Biochemist: Our target is the uncharacterized HTH-type transcriptional regulator MT3179 from Mycobacterium tuberculosis.

Target sequence: MAVSDLSHRFEGESVGRALELVGERWTLLILREAFFGVRRFGQLARNLGIPRPTLSSRLRMLVELGLFDRVPYSSDPERHEYRLTEAGRDLFAAIVVLMQWGDEYLPRPEGPPIKLRHHTCGEHADPRLICTHCGEEITARNVTPEPGPGFKAKLASS

Starting minibinder sequence: MSAEELFERLLELVKNNASSEEIIAVLEQLIEAFKDQPELRDDMILLKKYFSGDEDVDLSKDDALEIIIEDAKEWRRRLAQ

Predicted complex (target, then binder):
């Protein structure tokens, strides 16, 4: 089944709605830097190599969308930082999955540039999608999508 | 004035809280000087919007000073190549 065919079959598709907000390349990279604790405009610009006008525009959008708060931390001189909201922090799993995919399918000769230390167990994290009902890993091969309560088929028109 | 001299003037004006008109006049000269240097030119345009009071520009004064300092270093580096 082609991905484009699925997206034409019903209204309000969840991944598509998310991508309208965060599907732009710089947006996900800004979120990644924030997960690593980078909160200032200048450091974001240097770390990403993003054009500064682009960064300014993206940060304003991310604040408007509720993924960051722009927080004053000094008034003399005036200084602000960008802190993830709860909604912004909830995208962490997506960033980790993209990182794992990149490490596997776009490998560097030196290996992964970043490893995540899981503080609870002390090991390098190797997260998986796990079914909360049975404990088994969820993969693309062991699930079938079904209409949920919000399902609304698109009309065959226009 | 050279772009280096313009950067020094700009930094002085901003640190001394000069008028928006004075700051923007220097920025306009830098925008013209960098017409063939799009990354530097676009940063000067962003600073011009900031000092004009554009509410859509999400910078602080400290960010603006950092951009000026870093772009002056970048221009010096390009001249040395």
């Amino acid at each position: 089944m082609a991905v484009s065919d699925l997206s034409h079959r019903f209204e309000g598709e969840s991944v598509g709605r998310a991508l309208e907000l965060v599907g732009e390349r710089w947006t996900l990279l800004i979120l990644r830097e924030a997960f690593f604790g980078v909160r200032r405009f200048g450091q974001l610009a240097r770390n990403l190599g993003i054009p500064r006008p682009t960064l300014s525009s993206r940060l304003r959008m991310l604040v408007e969308l509720g993924l960051f708060d722009r927080v004053p931390y000094s008034s003399d001189p005036e200084r602000h930082e960008y802190r993830l909201t709860e909604a912004g922090r909830d995208l962490f799993a997506a960033i980790v999955v993209l990182m794992q995919w990149g490490d596997e399918y776009l490998p560097r000769p030196e290996g992964p540039p970043i490893k995540l230390r899981h503080h609870t167990c002390g090991e390098h994290a190797d997260p998986r999608l796990i079914c909360t009902h049975c404990g088994e890993e969820i993969t693309a091969r062991n699930v079938t999508p079904e209409p949920g309560p919000g399902f609304k088929a698109k009309l065959a028109s226009s | 004035m050279s772009a280096e001299e313009l950067f020094e003037r700009l930094l002085e004006l901003v640190k001394n809280n000069a008028s928006s008109e004075e700051i923007i006049a220097v920025l306009e000269q830098l925008i013209e000087a960098f017409k063939d240097q799009p990354e530097l030119r676009d940063d000067m345009i962003l600073l011009k919007k900031y000092f004009s009071g554009d509410e859509d520009v999400d910078l602080s004064k400290d960010d603006a000073l950092e951009i000026i300092i870093e772009d002056a270093k970048e221009w010096r580096r390009r001249l040395a190549q």

Structural biologist: Every structure and outcome we discuss is a computed prediction, not an experimental measurement.

Biochemist: For the first round, rate D56->Y + E66->S + I67->W as a change to binding.

Structural biologist: Harmful, the predictions suggest. Binder Y56 keeps the aspartate's contact with target R60 and adds target L59 and Y82, while W67 reaches target F41 as well as R52. But S66 gives up the salt bridge to target R46, and the binder shifts. The starting design remains the parent sequence, the one we build on.

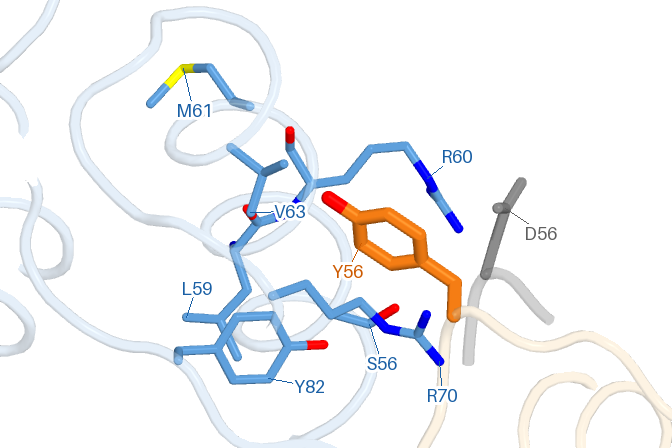
D56->Y near target L59, R60 and Y82, with the old binder laid onto the new pose, the old side chain gray, the new one orange and target residues blue. These views use one predicted model apiece and draw its polar contacts as dashes; the discussion ignores those that don't recur across predictions.

Biochemist: True or false: with K49->Q + L65->I, the binder no longer binds as well as the parent sequence.

Structural biologist: False; it is predicted to bind better, and becomes the parent sequence. Neither position touches the target consistently, before or after. Binder K61 gains a backbone hydrogen bond to target E78, but the contacts don't reveal how either mutation might help.

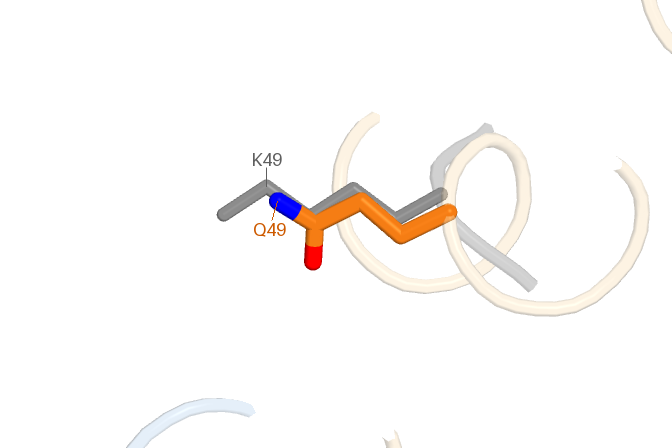
K49->Q, with no target residue close enough to draw.

Biochemist: Is binding diminished in the L46->Q + D58->F variant?

Structural biologist: Yes, sharply, by prediction. Binder L46 rests against target R52 and P53, while D58 makes a salt bridge with target R70 and a hydrogen bond with Y82. Glutamine makes a hydrophobic contact polar, and phenylalanine replaces a charge with a rigid ring. The variant cannot be placed reliably, so its contacts are unknown.

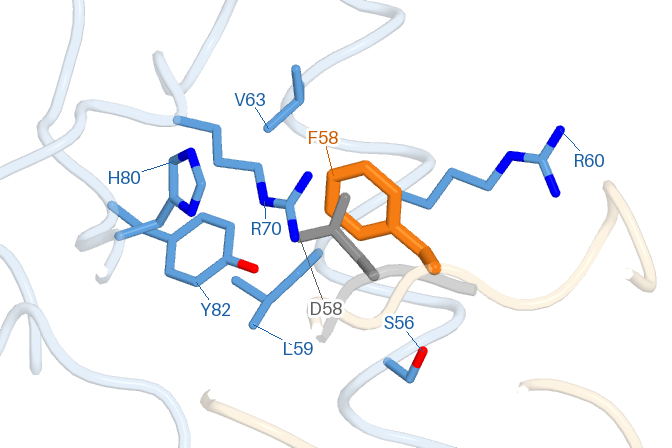
D58->F beside target S56, R60, R70 and Y82.

Biochemist: If we swap in D42->Q + D43->M + L59->R, does the binder hold on any differently?

Structural biologist: Yes, its predicted hold is far weaker, with no dependable binding arrangement. In the parent sequence, D42 grazes target P53, D43 pairs with target R52, and L59 leans on target F41. Removing two acids and adding arginine probably suits this arginine-rich surface poorly, though I can't single out one mutation.

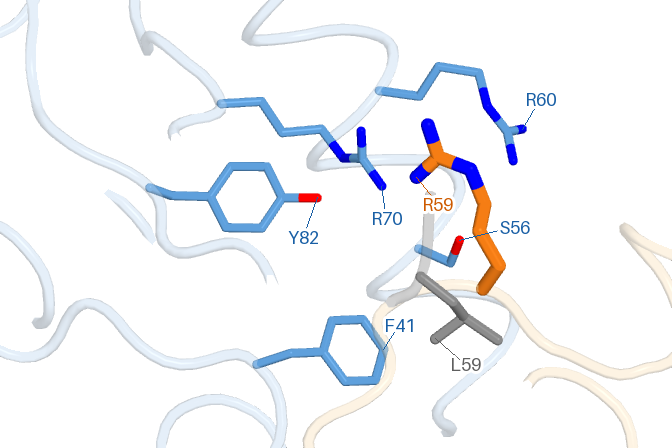
L59->R among target F41, R60, R70 and Y82.

Biochemist: In which direction does Y50->N + D58->N + D62->R push binding?

Structural biologist: Steeply downward in the prediction. Binder Y50's hydrogen bond to target E78 disappears, as do the salt bridges from D58 and D62 to target R70 and R79. The binder sits differently, with N58 just brushing target R52 and neither N50 nor R62 making lasting contact.

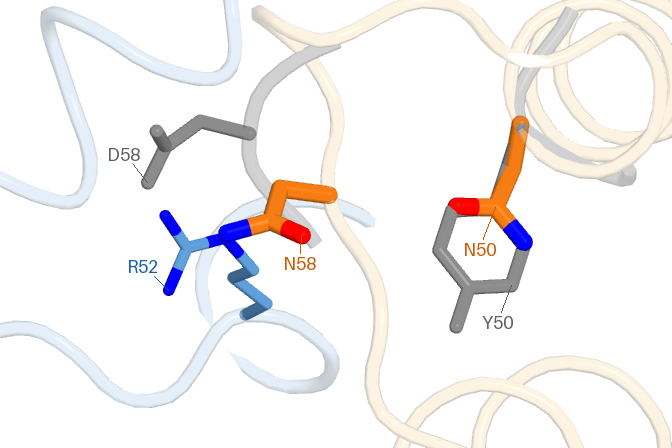
D58->N and Y50->N with target R52, the old binder laid onto the new pose.

Biochemist: Would you expect D56->W to destabilise the complex?

Structural biologist: Yes, I expect it to be greatly destabilised. Binder D56 lies against target R60 and forms a salt bridge with it. With tryptophan, no convincing pose emerges. This mutation acts alone, so I infer that this loop position tolerates the added bulk, the lost charge or both poorly.

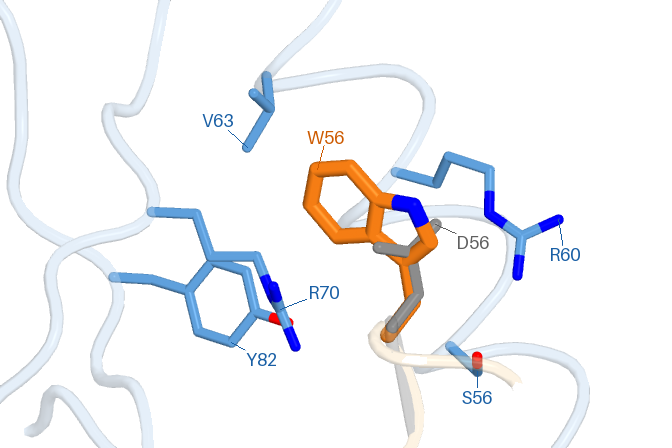
D56->W near target S56, R60 and V63, the old binder laid onto the new pose.

Biochemist: How would you rate S60->T?

Structural biologist: Very harmful, by prediction. Binder S60 touches target E78 and H80, whereas threonine touches R79 and H80. Neighbouring binder residues K61 and D62 lose their backbone hydrogen bonds to target E78. Threonine branches close to the backbone, so its extra methyl may distort the loop.

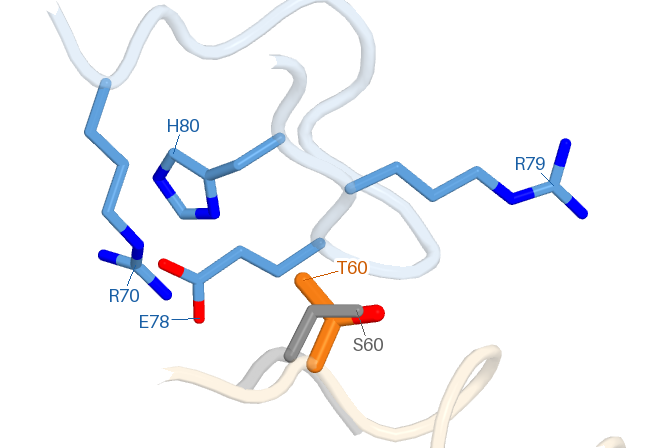
S60->T beside target R70, E78, R79 and H80.

Biochemist: True or false: E8->K + D58->M + I69->V binds less well than the parent sequence.

Structural biologist: False; modelled binding improves, and all three mutations carry forward. Binder M58 gives up the salt bridge to target R70 but nestles among target S56, L59, R60 and Y82, its backbone hydrogen-bonding to S56 and Y82. A flexible hydrophobic chain plausibly fills that site better than aspartate. Binder positions 8 and 69 make no stable target contact, but may contribute indirectly.

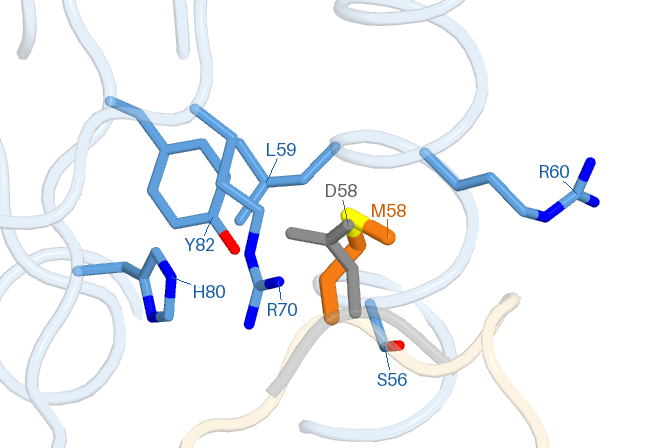
D58->M among target S56, L59, R60 and Y82.

Biochemist: Is binding diminished with D71->E?

Structural biologist: No, it is predicted to be undiminished. Either acid forms a salt bridge with target R52, so the extra methylene seems to matter little. The parent sequence keeps D71.

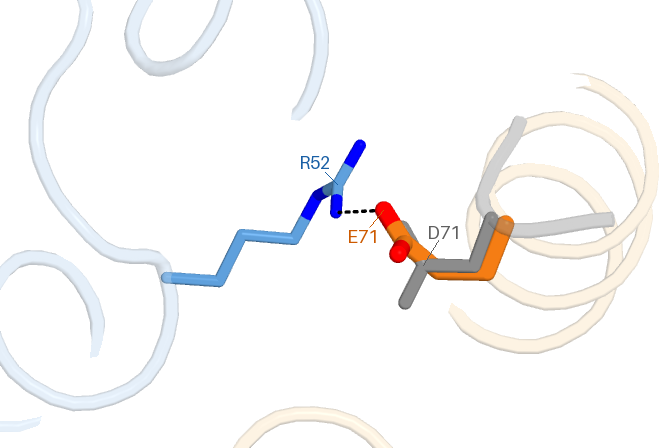
D71->E beside target R52.

Biochemist: If we swap in D62->Q, does the binder's hold change?

Structural biologist: Not really; the computed hold is about the same, and D62 stays. Glutamine still lies against target P77 and R79 but loses the salt bridge to R79. That charge pair appears dispensable, although binder D56 regains one with target R60 and binder E66 loses one with target R46.

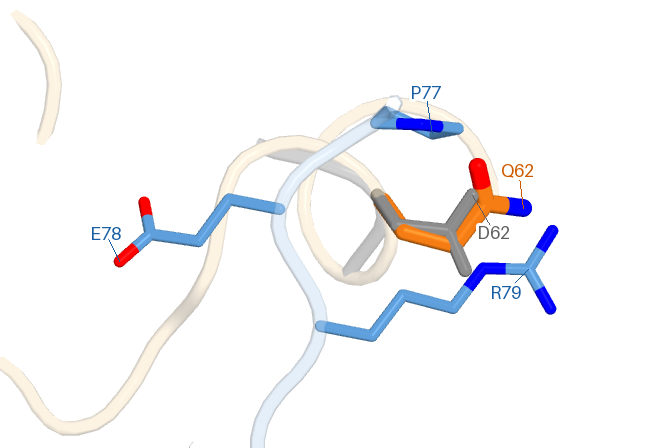
D62->Q beside target P77, E78 and R79.

Biochemist: Which way does M58->L + D62->Y + D63->Y push binding?

Structural biologist: Far downward, as modelled, and the binder's placement becomes uncertain. In the parent sequence, M58 sits by target L59 and Y82, D62 meets target R79, and D63 meets target F41. Branched leucine may fit less well, or the tyrosines may crowd the interface while removing negative charge. This round can't separate those explanations.

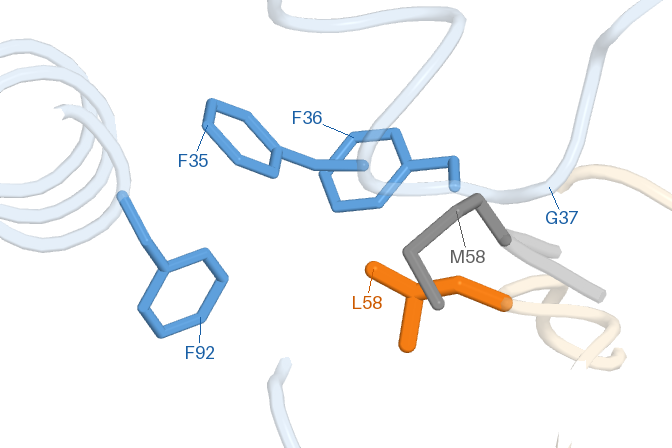
M58->L with target F35, F36, G37 and F92, the old binder laid onto the new pose.

Biochemist: Would you expect S60->D to destabilise the complex?

Structural biologist: No, I expect slight stabilisation, and D60 joins the parent sequence. Where serine touches target E78, aspartate forms a salt bridge with target R70, contacts R79, and hydrogen-bonds to the backbone and side chain of H80. A short acid seems well matched to these donors, though binder E70 loses its salt bridge to target R46.

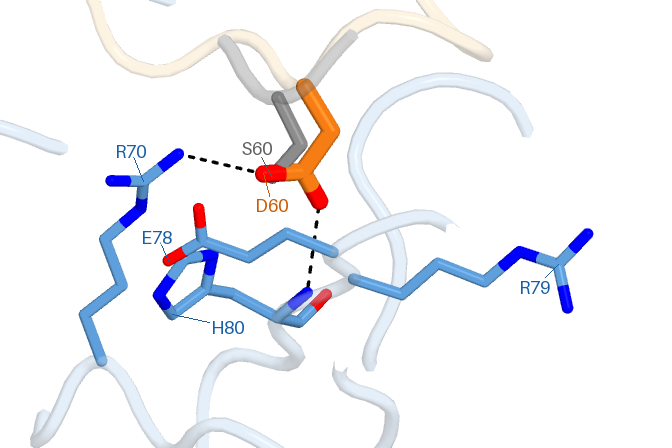
S60->D beside target R70, E78, R79 and H80.

Biochemist: Rate D60->Q + D71->Y for its effect on binding.

Structural biologist: Harmful, according to the prediction. Binder Q60 retains the hydrogen bond to the backbone of target H80 but loses the salt bridge to R70. Binder Y71 only skims target R52, where aspartate pairs with it. Both mutations remove an acid facing an arginine, so either could be responsible.

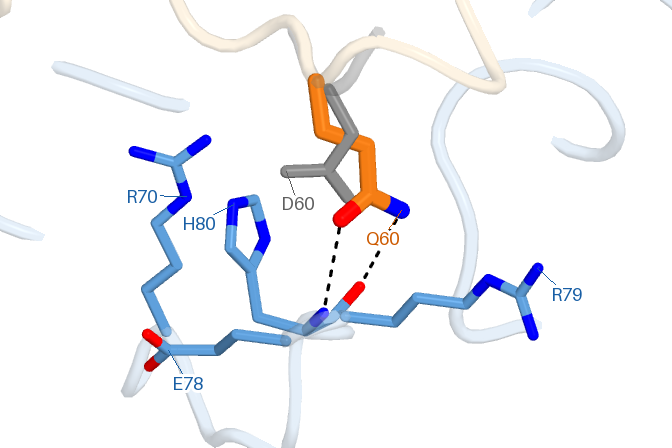
D60->Q beside target R70, E78, R79 and H80.

Biochemist: True or false: R9->K + Q81->R weakens binding.

Structural biologist: False; it is predicted to bind about as well. Neither position engages the target in either version. Binder D56 picks up a salt bridge to target R60 without evident benefit, and the parent sequence stands.

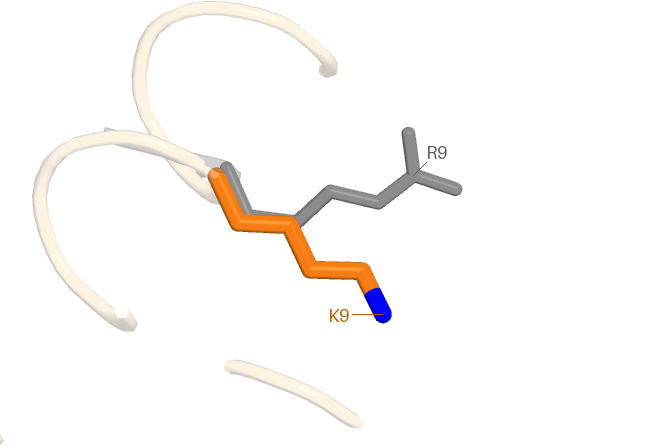
R9->K, with no target residue close enough to draw.

Biochemist: Is binding diminished in L46->D + M58->Q + L59->Q?

Structural biologist: Yes, predicted binding is greatly diminished. Binder D46 keeps target P53 but loses R52, and Q58 retains none of methionine's contacts. Binder Q59 leaves target F41 to lie against R60, R70 and Y82 in a different overall pose. Making all three hydrophobic side chains polar probably removes the anchors that position the binder.

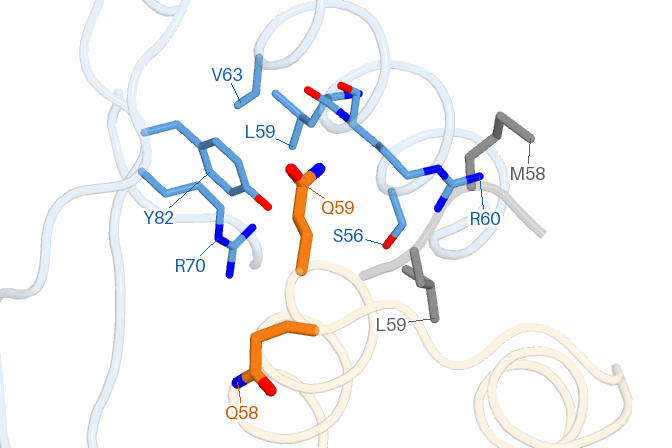
L59->Q and M58->Q near target L59, R60, R70 and Y82, the old binder laid onto the new pose.

Biochemist: With S52->E + D62->G + L79->A swapped in, does the binder hold on differently?

Structural biologist: Not really; modelled binding is similar, and the parent sequence is unchanged. Binder positions 52 and 79 stay off the interface. G62 trades the side-chain contacts with target R79 for a backbone hydrogen bond to target E78, again suggesting that this acid is optional. Binder D60 also loses its salt bridge to target R70, perhaps offset by new packing nearby.

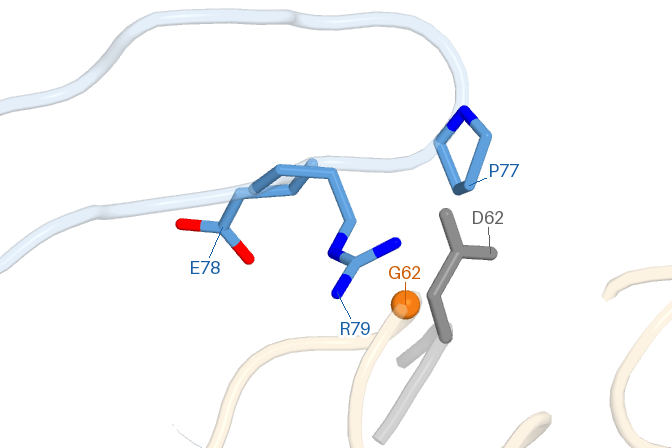
D62->G beside target P77, E78 and R79.

Biochemist: In which direction does M58->D + D62->W + E70->D move binding?

Structural biologist: Strongly downward, by prediction. The binder docks differently: D58 meets target S57 and R60 and loses methionine's contacts with target S56, L59 and Y82. W62 moves from target R79 to R70, E78 and H80, and binder D70 pairs with target R46. New salt bridges apparently don't compensate for the disrupted packing.

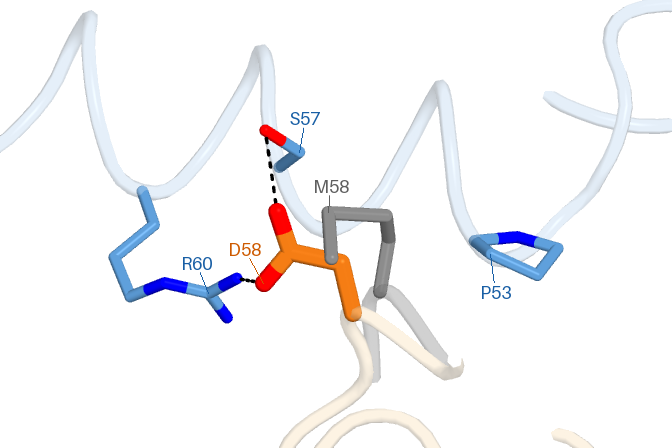
M58->D near target P53, S57 and R60, the old binder laid onto the new pose.

Biochemist: Would you expect I67->F to destabilise the complex?

Structural biologist: Yes, the complex is predicted to be less stable. Both side chains rest on target R52, and the binder even gains contacts elsewhere, so the contacts don't explain it. An aromatic ring may simply fit less well, which would agree with the earlier variant containing W67.

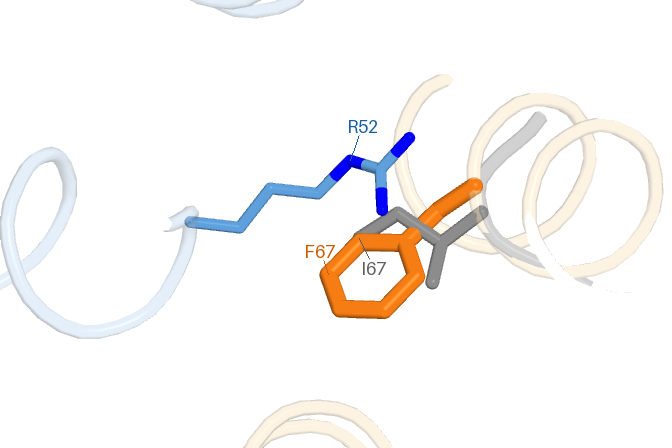
I67->F beside target R52.

Biochemist: How do you rate L46->F + D56->V + L59->M?

Structural biologist: Harmful, as computed. Binder F46 adds target S56 to its contacts, V56 meets target R60 only through a backbone hydrogen bond, and M59 keeps target F41 but loses its backbone bond to R70. Binder D43 and D71 both lose their salt bridges to target R52, a plausible cost that I can't assign to one mutation.

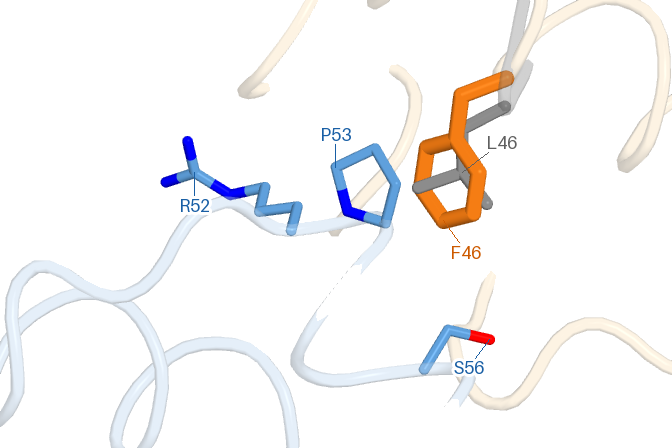
L46->F beside target R52, P53 and S56.

Biochemist: Which design comes out best overall?

Structural biologist: The one carrying E8->K + K49->Q + D58->M + S60->D + L65->I + I69->V. It is predicted to bind far better than the start, with a confidently modelled interface.

Its sequence is: MSAEELFKRLLELVKNNASSEEIIAVLEQLIEAFKDQPELRDDMILLKQYFSGDEDVMLDKDDAIEIIVEDAKEWRRRLAQ

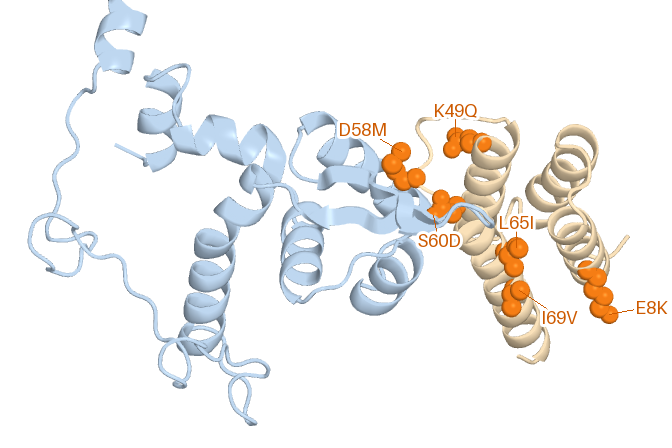
The whole final complex, with the target pale blue, the binder pale orange and side chains that differ from the start as orange spheres.

Biochemist: So what does this target want from a binder?

Structural biologist: The predictions favor hydrophobic anchors surrounded by acids that meet the target's arginines. In the binder's loop, that means flexible M58 against target S56, L59, R60 and Y82, and binder L59 against target F41, both also making backbone hydrogen bonds. Short acids flank them: D56 by target R60, and D60 by target R70 and H80.

On the binder's helices, they favor aliphatic L46 and I67 against target R52, with D43 and either acid at 71 pairing with its charge. Binder D63 rests on target F41 and E66 pairs with target R46, though neither is tested alone. Binder position 62 tolerates glutamine or glycine.

The clearest things to avoid in the binder are tryptophan at 56, threonine at 60 and phenylalanine at 67, each of which lowers predicted binding on its own. The combined mutations also argue against making the hydrophobic anchors polar or removing several interface acids at once.